# Fitting a minibinder to a DUF2487 family protein

The surface covered by this binder, on a DUF2487 family protein from Allobacillus, runs along a strand, the loop that follows it and a neighbouring helix. Its middle is hydrophobic, with acidic side chains on one flank and basic ones on the other.

Target sequence: MKYIEEDIKMYIAEKEYIDTAIIPLVPYAIDDDQEMILTSFQQELMTLYSHQLEQRLKGRLFLFPVYTYLNNSLIENEIDRINQLIDEVKKQPFNEVFLLTFDKQWRKHGTSLKGELVWLPAIKNGNLQSNEVREVIQSQIIDIEELIKESWS

Starting binder, 65 residues: MKRKISFLFRQLLRLAALVIMNGGDDDDDDDDAKYILKALEEAYKNGDVGKEEKKEYKEIKKKYQ

Computed backbone of the complex, before any changes:
Amino acid sequence: MKYIEEDIKMYIAEKEYIDTAIIPLVPYAIDDDQEMILTSFQQELMTLYSHQLEQRLKGRLFLFPVYTYLNNSLIENEIDRINQLIDEVKKQPFNEVFLLTFDKQWRKHGTSLKGELVWLPAIKNGNLQSNEVREVIQSQIIDIEELIKESWS
Amino acid sequence: MKRKISFLFRQLLRLAALVIMNGGDDDDDDDDAKYILKALEEAYKNGDVGKEEKKEYKEIKKKYQ
């Protein structure tokens, strides 16, 4: 399930089955050319990961719109905003809310977040069409899928 | 905790390939390794990992010493 009108109409009828939310967290930069390159690549990568996770877990996972923030913003402000978002998300009958990110800024703040933080290392550049890159990406997607499935036990 | 430890262990195994793909010897890659190793060390102290994972952890830890 994704946050599009067609899927929302189905979700309304199937809330008891769609019990797991995922919110991608992606920084962006506009004030530094190198940071713009790095964060735009991270956004493309997260689009790939989140779409494949939604496809693999279609019967139970709800993929929310990406939460985008300035790379240089004060992290405490973003924690507050994300926690307000999670409070609204939890008005729906989700059993689990995962926060998926490649951004290491979040790693020391997991206990302050109202969702389950899933941070992982990822490639920072390169050819997404390379077989070696795709194999590592696929392996990491399977790892995230297994992590989510373990929460269903 | 236990499900995150298995997940982090698998990310440590993949980190060598990620380092090569990113062009090697980046301070961020070393920081990622240190973070994961610290989390796994806490889990091993608490007995939260299986035998095969413990064996592989010991081999990887030697590499980063």
């Amino acid at each position: 399930m994704k946050y599009i009108e067609e899927d929302i109409k189905m979700y309304i009828a199937e809330k008891e089955y769609i019990d797991t939310a995922i919110i991608p967290l992606v920084p962006y930069a506009i004030d530094d050319d190198q940071e713009m390159i790095l964060t735009s690549f991270q956004q493309e990568l997260m689009t790939l990961y989140s779409h494949q996770l939604e496809q693999r877990l279609k019967g139970r996972l709800f993929l929310f719109p990406v939460y985008t923030y300035l790379n240089n913003s004060l992290i405490e402000n973003e924690i507050d905003r994300i926690n307000q978002l999670i409070d609204e998300v939890k008005k729906q009958p989700f059993n689990e809310v995962f926060l998926l990110t490649f951004d290491k800024q979040w790693r020391k703040h997991g206990t302050s977040l109202k969702g389950e933080l899933v941070w992982l290392p990822a490639i920072k550049n390169g050819n997404l069409q390379s077989n070696e890159v795709r194999e590592v990406i696929q392996s990491q997607i399977i790892d995230i899928e297994e992590l989510i499935k373990e929460s269903w036990s | 905790m236990k499900r995150k430890i298995s997940f982090l262990f698998r990310q440590l195994l993949r980190l060598a390939a990620l380092v090569i793909m990113n062009g090697g010897d980046d301070d961020d890659d070393d920081d990622d390794a240190k973070y994961i190793l610290k989390a796994l060390e806490e889990a091993y102290k608490n007995g939260d990992v299986g035998k095969e994972e413990k064996k592989e952890y010991k081999e990887i830890k030697k590499k980063y010493q």

The binder's first helix sets F7 among target V118, L120, I144 and L147, and points R10 and R14 toward target D143. Its second helix lies against target W119 and offers aspartates to target K104, R107 and K124.

All structures and effects on binding described here come from computation, not experiment. Each step makes substitutions in the parent, the best binder so far, and is compared with it.

## Step 1: F7->L, R14->Y, N22->L

With F7->L, R14->Y and N22->L, the design scores far below the parent. In the parent's first helix, F7 fills a hydrophobic patch, R14 pairs with target D143, and N22 hydrogen-bonds to the backbone of target K124. The variant cannot be placed reliably, so the costliest change is unknown.

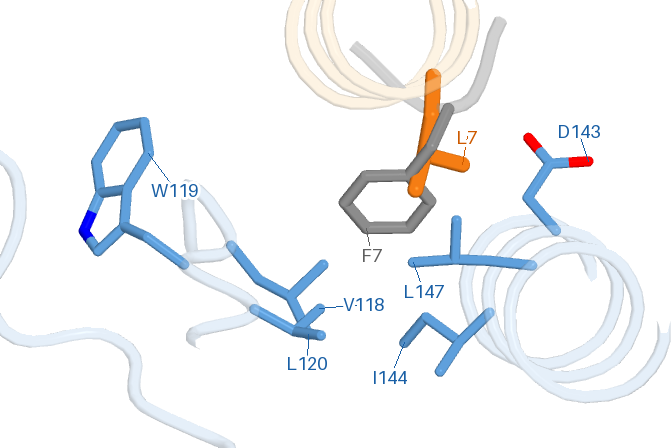
F7->L near target V118, L120 and L147, with the old side chain gray, the new one orange and target residues blue. The close-ups each come from a single predicted structure, whose polar contacts are dashed; the text goes by what most predictions agree on, which may be fewer bonds.

## Step 2: R10->N, Y35->W

The pair R10->N and Y35->W ranks about level with the parent and is not kept. Binder N10 trades salt bridges with target D143 and E146 for a hydrogen bond to D143. On the second helix, tryptophan rests against target R107 and W119, as tyrosine does.

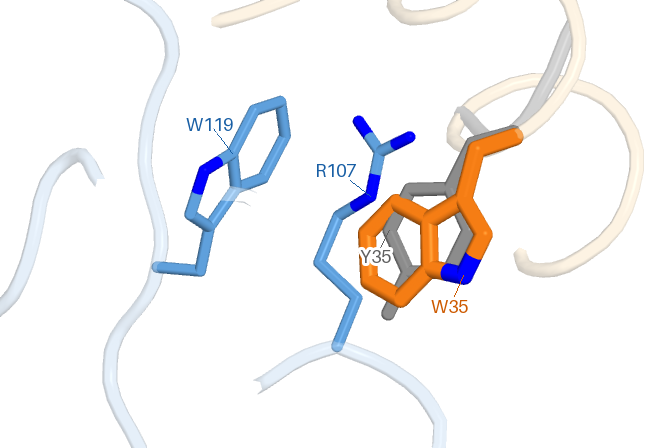
Y35->W beside target R107 and W119.

## Step 3: F7->K, L18->E

Combining F7->K with L18->E ranks far worse. Both replace hydrophobic side chains, with the parent's L18 lying against target P121, A122, I123 and V136. No dependable complex emerges, but burying a charge at binder position 7 is a plausible cost.

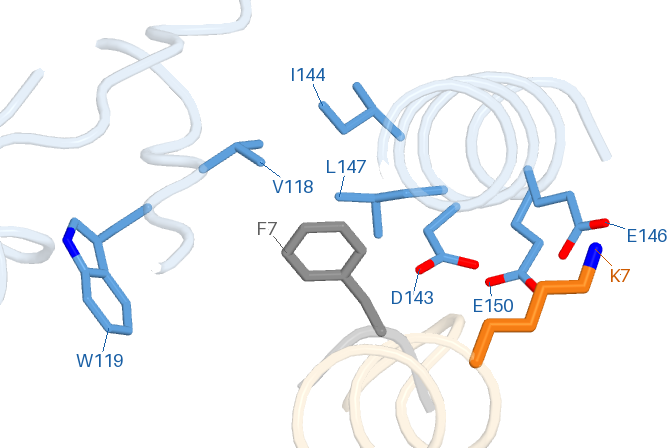
F7->K, overlaid on the parent's pose, near target V118, I144 and L147.

## Step 4: R10->Y, D28->G, D31->N

The substitutions R10->Y, D28->G and D31->N score far below the parent. They remove charges on both flanks, where binder R10 meets the target's acidic helix and binder D28 and D31 share target K104. Lost charge pairing may be responsible, though the variant's placement is too uncertain to show it.

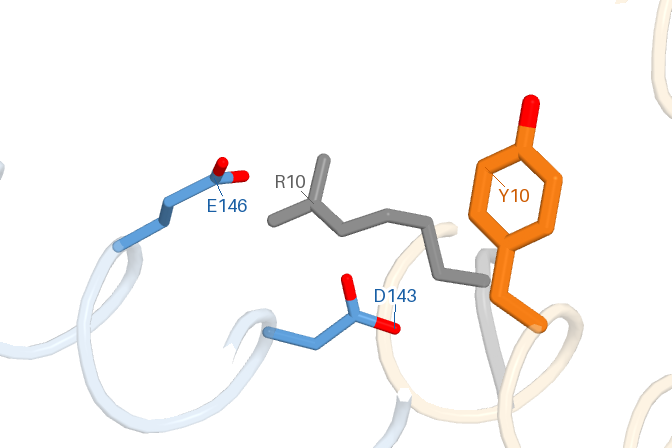
R10->Y beside target D143 and E146.

## Step 5: F7->Y, D32->Y

Introducing F7->Y and D32->Y makes the design rank far worse. The first brings a hydroxyl to the hydrophobic patch. The second puts a bulky neutral ring where an aspartate pairs with target R107 and touches W119. Without a trustworthy structure, the cause stays open.

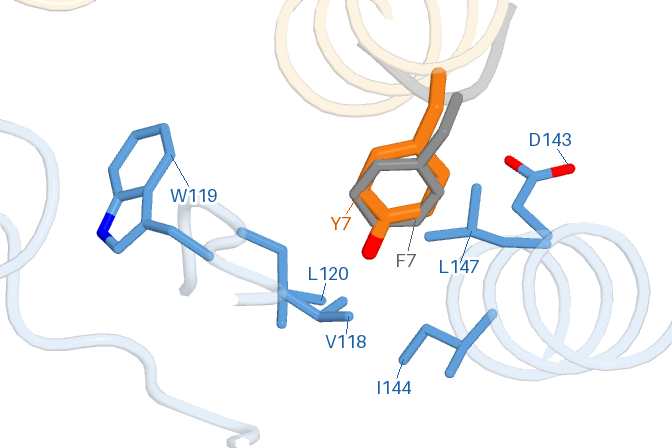
F7->Y among target V118, W119, L120 and L147.

## Step 6: R10->Q, Y35->L

Together, R10->Q and Y35->L score far below the parent, and the binder has no well-defined placement. Step 2 tolerates a neutral amide at position 10, so suspicion falls on leucine, which lacks the flat ring that tyrosine presents to target R107 and W119.

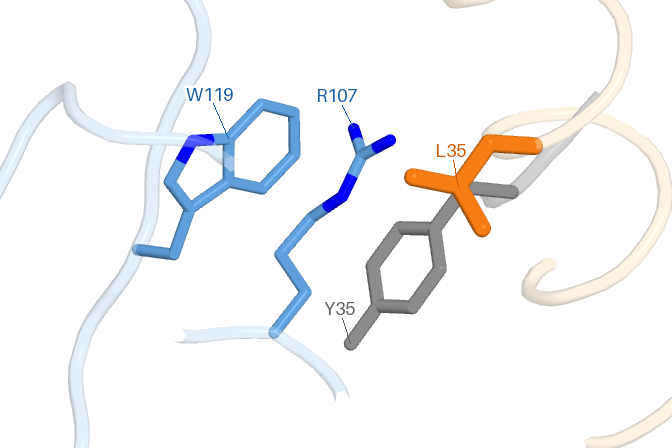
Y35->L, overlaid on the parent's pose, beside target R107 and W119.

## Step 7: F7->T, D32->Y

A variant carrying F7->T and D32->Y ranks far worse, with no reliable model of the complex. Threonine is probably too short to span target V118 to L147, and tyrosine cannot keep the salt bridge to target R107. D32->Y also appears in step 5, but neither step isolates it.

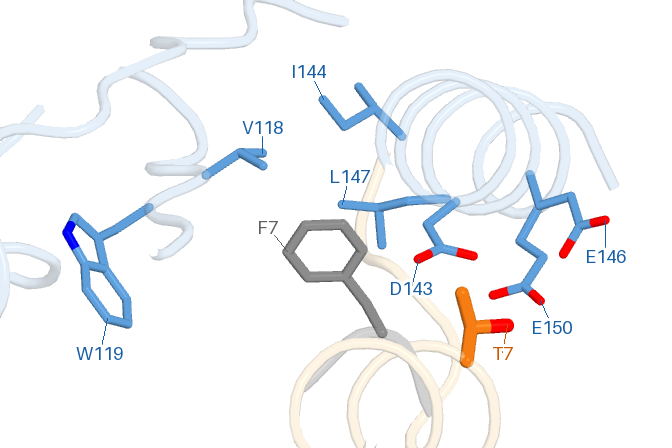
F7->T, overlaid on the parent's pose, near target V118, I144 and L147.

## Step 8: L15->F, A17->P, N22->E

After L15->F, A17->P and N22->E, the design scores below the parent. Binder F15 reaches beyond target P121 to A122, V136 and Q140, but E22 loses the asparagine's hold on target I123 and K124. Binder L18 and M21 also shed contacts with that loop, perhaps because proline distorts their helix.

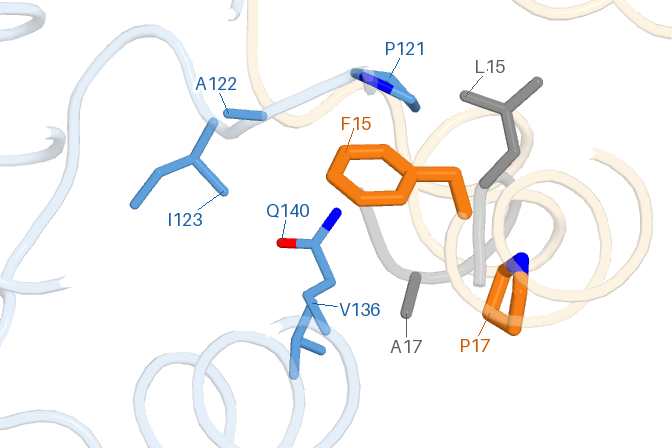
L15->F and A17->P near target P121, A122, V136 and Q140.

## Step 9: R14->K, N22->A

The design with R14->K and N22->A ranks far worse and yields no credible pose. Lysine preserves the positive charge near target D143, whereas alanine has no side-chain group to hydrogen-bond with the backbone of target K124. Chemistry makes position 22 the likelier cause.

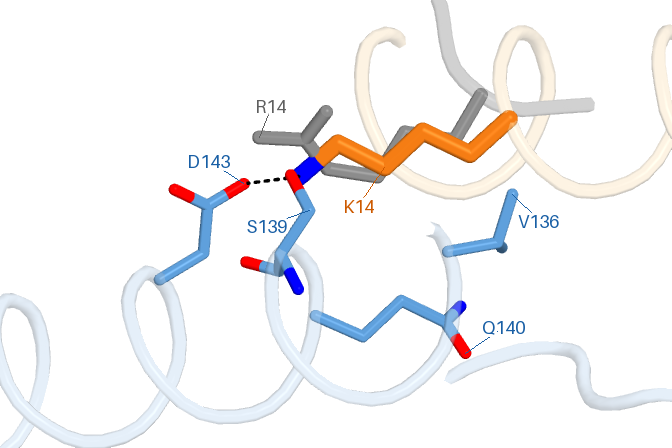
R14->K near target S139, Q140 and D143.

## Step 10: R3->A, K4->M, V49->L

With R3->A, K4->M and V49->L, the design scores above the parent, and all three are carried forward. Binder M4 exchanges polar links to target E116 and L117 for packing against V118 and L147, plausibly extending the hydrophobic contact around binder F7. Binder A3 retains only target E150, and the binder's loop residue L49 makes no lasting contact. Their separate contributions are unknown.

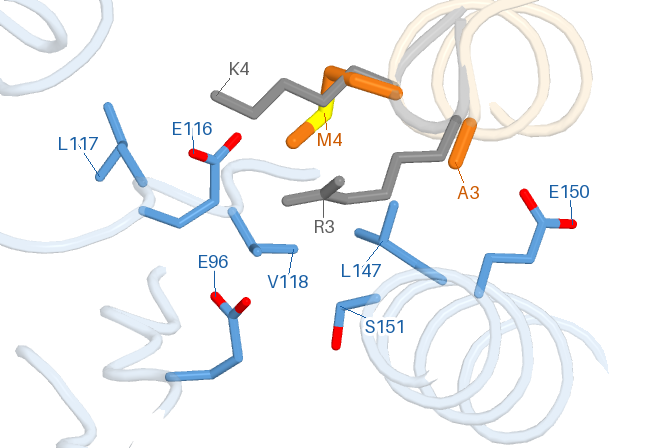
K4->M and R3->A near target E116, V118, L147 and E150.

## Step 11: D29->Y, Y35->W

Adding D29->Y and Y35->W ranks better, giving a new parent. Binder D29 has no stable partner by now, whereas Y29 leans on target K124 and hydrogen-bonds to the backbone of target A122. Binder D26 also gains a salt bridge to that lysine. Because binder W35 keeps the same neighbours, the added grip on the target loop is the more visible explanation.

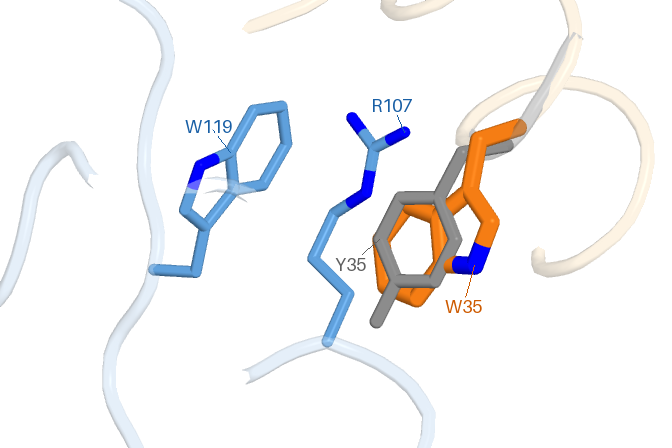
Y35->W next to target R107 and W119.

## Step 12: M1->N, R14->K

The substitutions M1->N and R14->K score above the parent and are both kept. Binder K14 preserves the salt bridge to target D143 and adds a hydrogen bond to S139, while binder N1 only grazes target E116. Elsewhere, binder N22 gains a hydrogen bond to target N125. Lysine's acceptance here strengthens the suspicion of N22->A in step 9.

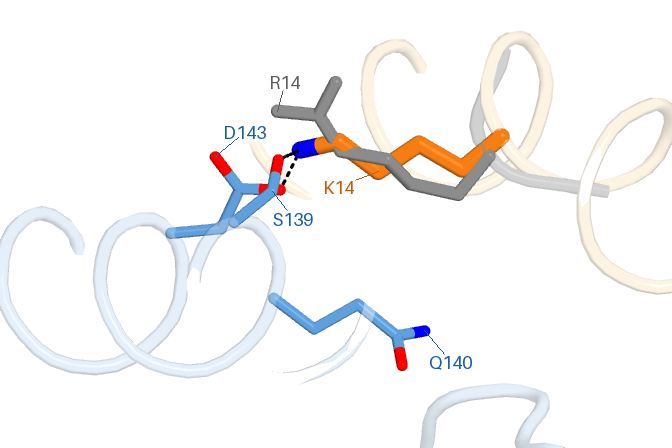
R14->K beside target S139, Q140 and D143.

## Step 13: A17->I, M21->I

Making A17->I and M21->I leaves the rank essentially unchanged, so the parent stays. Binder I17 settles against target V136, and I21 covers much the same surface as methionine. The extra packing may be offset by lost contacts with target A122 and N125.

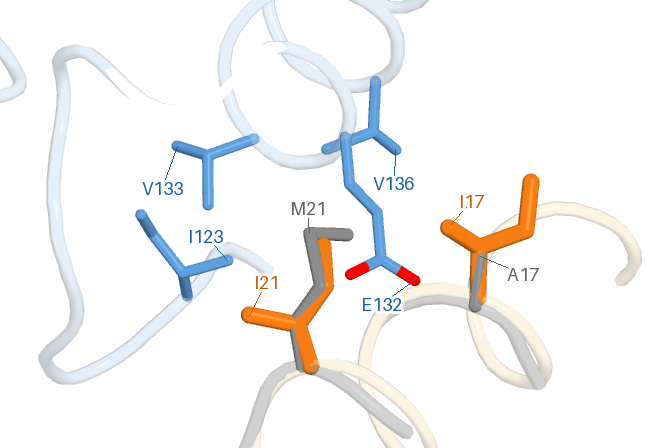
M21->I and A17->I near target I123, E132, V133 and V136.

## Step 14: L8->M, Q11->V, D32->N

The set L8->M, Q11->V and D32->N ranks worse. Valine keeps glutamine's packing on target L120 and P121 but cannot hydrogen-bond to Q140 and D143. Binder N32 reduces the salt bridge with target R107 to a hydrogen bond, and binder M8 finds no steady partner. The polar losses probably matter most.

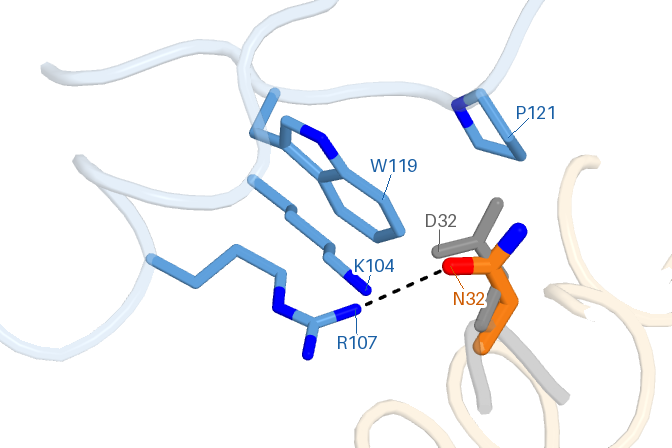
D32->N near target K104, R107, W119 and P121.

## Step 15: A3->V, F7->Y, L18->F

With A3->V, F7->Y and L18->F, the design scores about even with the parent and is set aside. Binder Y7 hydrogen-bonds to the backbone of target W119 but leaves V118, L120 and I144. Binder V3 and F18 reach target L147 and V136 respectively, perhaps compensating. Tyrosine can thus be accommodated, which points toward D32->Y in step 5.

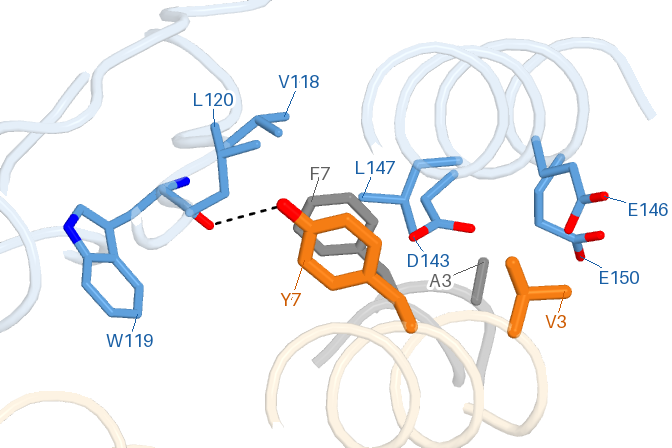
F7->Y and A3->V near target W119, D143, L147 and E150.

## Step 16: L18->R, D26->E

The pair L18->R and D26->E ranks about the same, and the parent is retained. Neither new side chain holds the target, so leucine's packing on target P121 through I123 and aspartate's salt bridge to K124 disappear. Binder M21 also disengages, while binder V19 and I20 make contact. The helix seems to shift, though the contacts do not fully explain the tie.

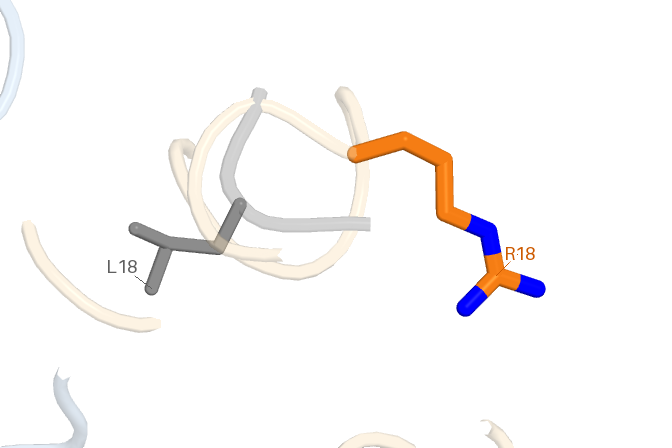
L18->R, with the parent overlaid on the new pose and no target residue near enough to draw.

## Step 17: R10->E, Y29->N

Substituting R10->E and Y29->N puts the score below the parent's. Glutamate brings negative charge close to target D143, replacing attraction with likely repulsion. The shorter asparagine loses tyrosine's contacts with target A122 and K124. Either change could account for the decline.

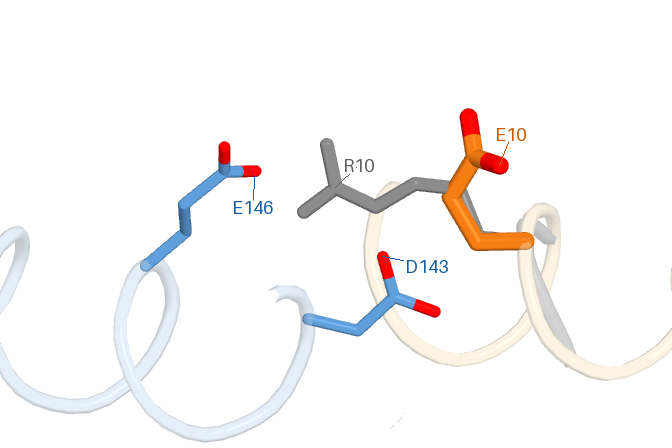
R10->E beside target D143 and E146.

## Step 18: K14->N, M21->K, W35->D

The combination K14->N, M21->K and W35->D ranks far worse. Binder N14 still hydrogen-bonds to the target helix, and binder K21 and D35 form salt bridges with target E135 and R107 respectively. However, these two positions give up packing on target I123, V133, V136 and W119. New charge pairs seem a poor exchange for that hydrophobic contact.

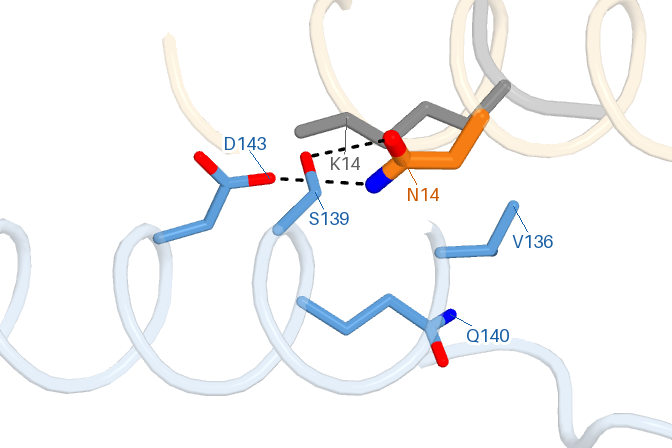
K14->N near target S139, Q140 and D143.

## Step 19: K14->V, A17->V, M21->I

A design with K14->V, A17->V and M21->I scores roughly level with the parent and does not replace it. Binder V14 swaps polar bonds to target S139 and D143 for packing on Q140. Binder V17 meets target V136, while I21 touches only target E132. A charge at position 14 appears dispensable in this setting.

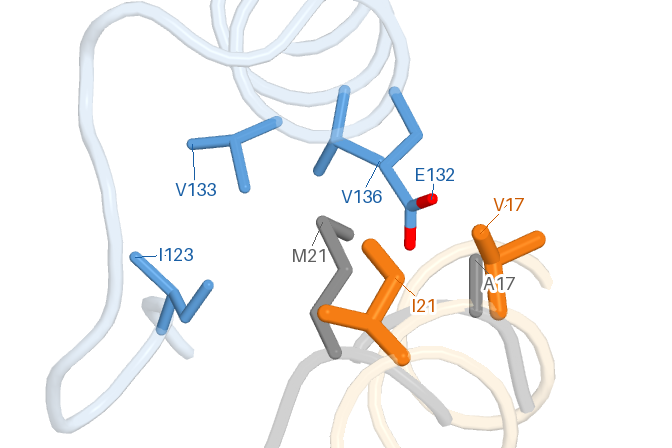
M21->I and A17->V near target I123, E132, V133 and V136.

## The resulting design

The best design comes from step 12 and ranks far better than the start, with a confidently predicted interface. It carries M1->N, R3->A, K4->M, R14->K, D29->Y, Y35->W and V49->L.

Final sequence: NKAMISFLFRQLLKLAALVIMNGGDDDDYDDDAKWILKALEEAYKNGDLGKEEKKEYKEIKKKYQ

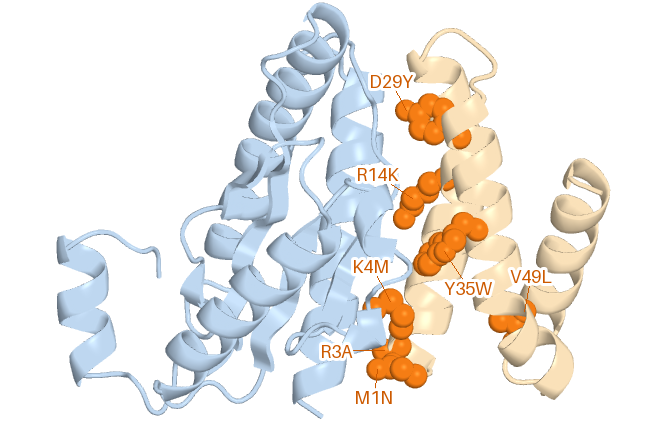
The final complex, with the target pale blue, the binder pale orange and side chains that differ from the start as orange spheres.

## What this target wants from a binder

Every step changes several residues, so preferences at single positions are inferences. On the binder's first helix, the predictions favor an aromatic ring at 7 and a hydrophobic side chain at 4, both near target L147. They also favor glutamine at 11 for target Q140 and D143, and asparagine at 22 for hydrogen bonding to the target loop. Arginine at 10 and lysine at 14 suit the acidic flank, although each has a tolerated neutral replacement. Positions 18 and 21 supply hydrophobic packing around target I123, with some latitude.

On the second helix, the predictions favor aspartates at 28, 31 and 32 facing the target's basic residues, tyrosine at 29 against target A122 and K124, and an aromatic ring at 35 against target R107 and W119.

The changes to avoid are those that accompany weaker predicted binding: a non-aromatic residue at 7 or 35, an acid at 10, lysine at 21, proline within the first helix, loss of the amides at 11 and 22, and neutral residues at 28, 31 and 32.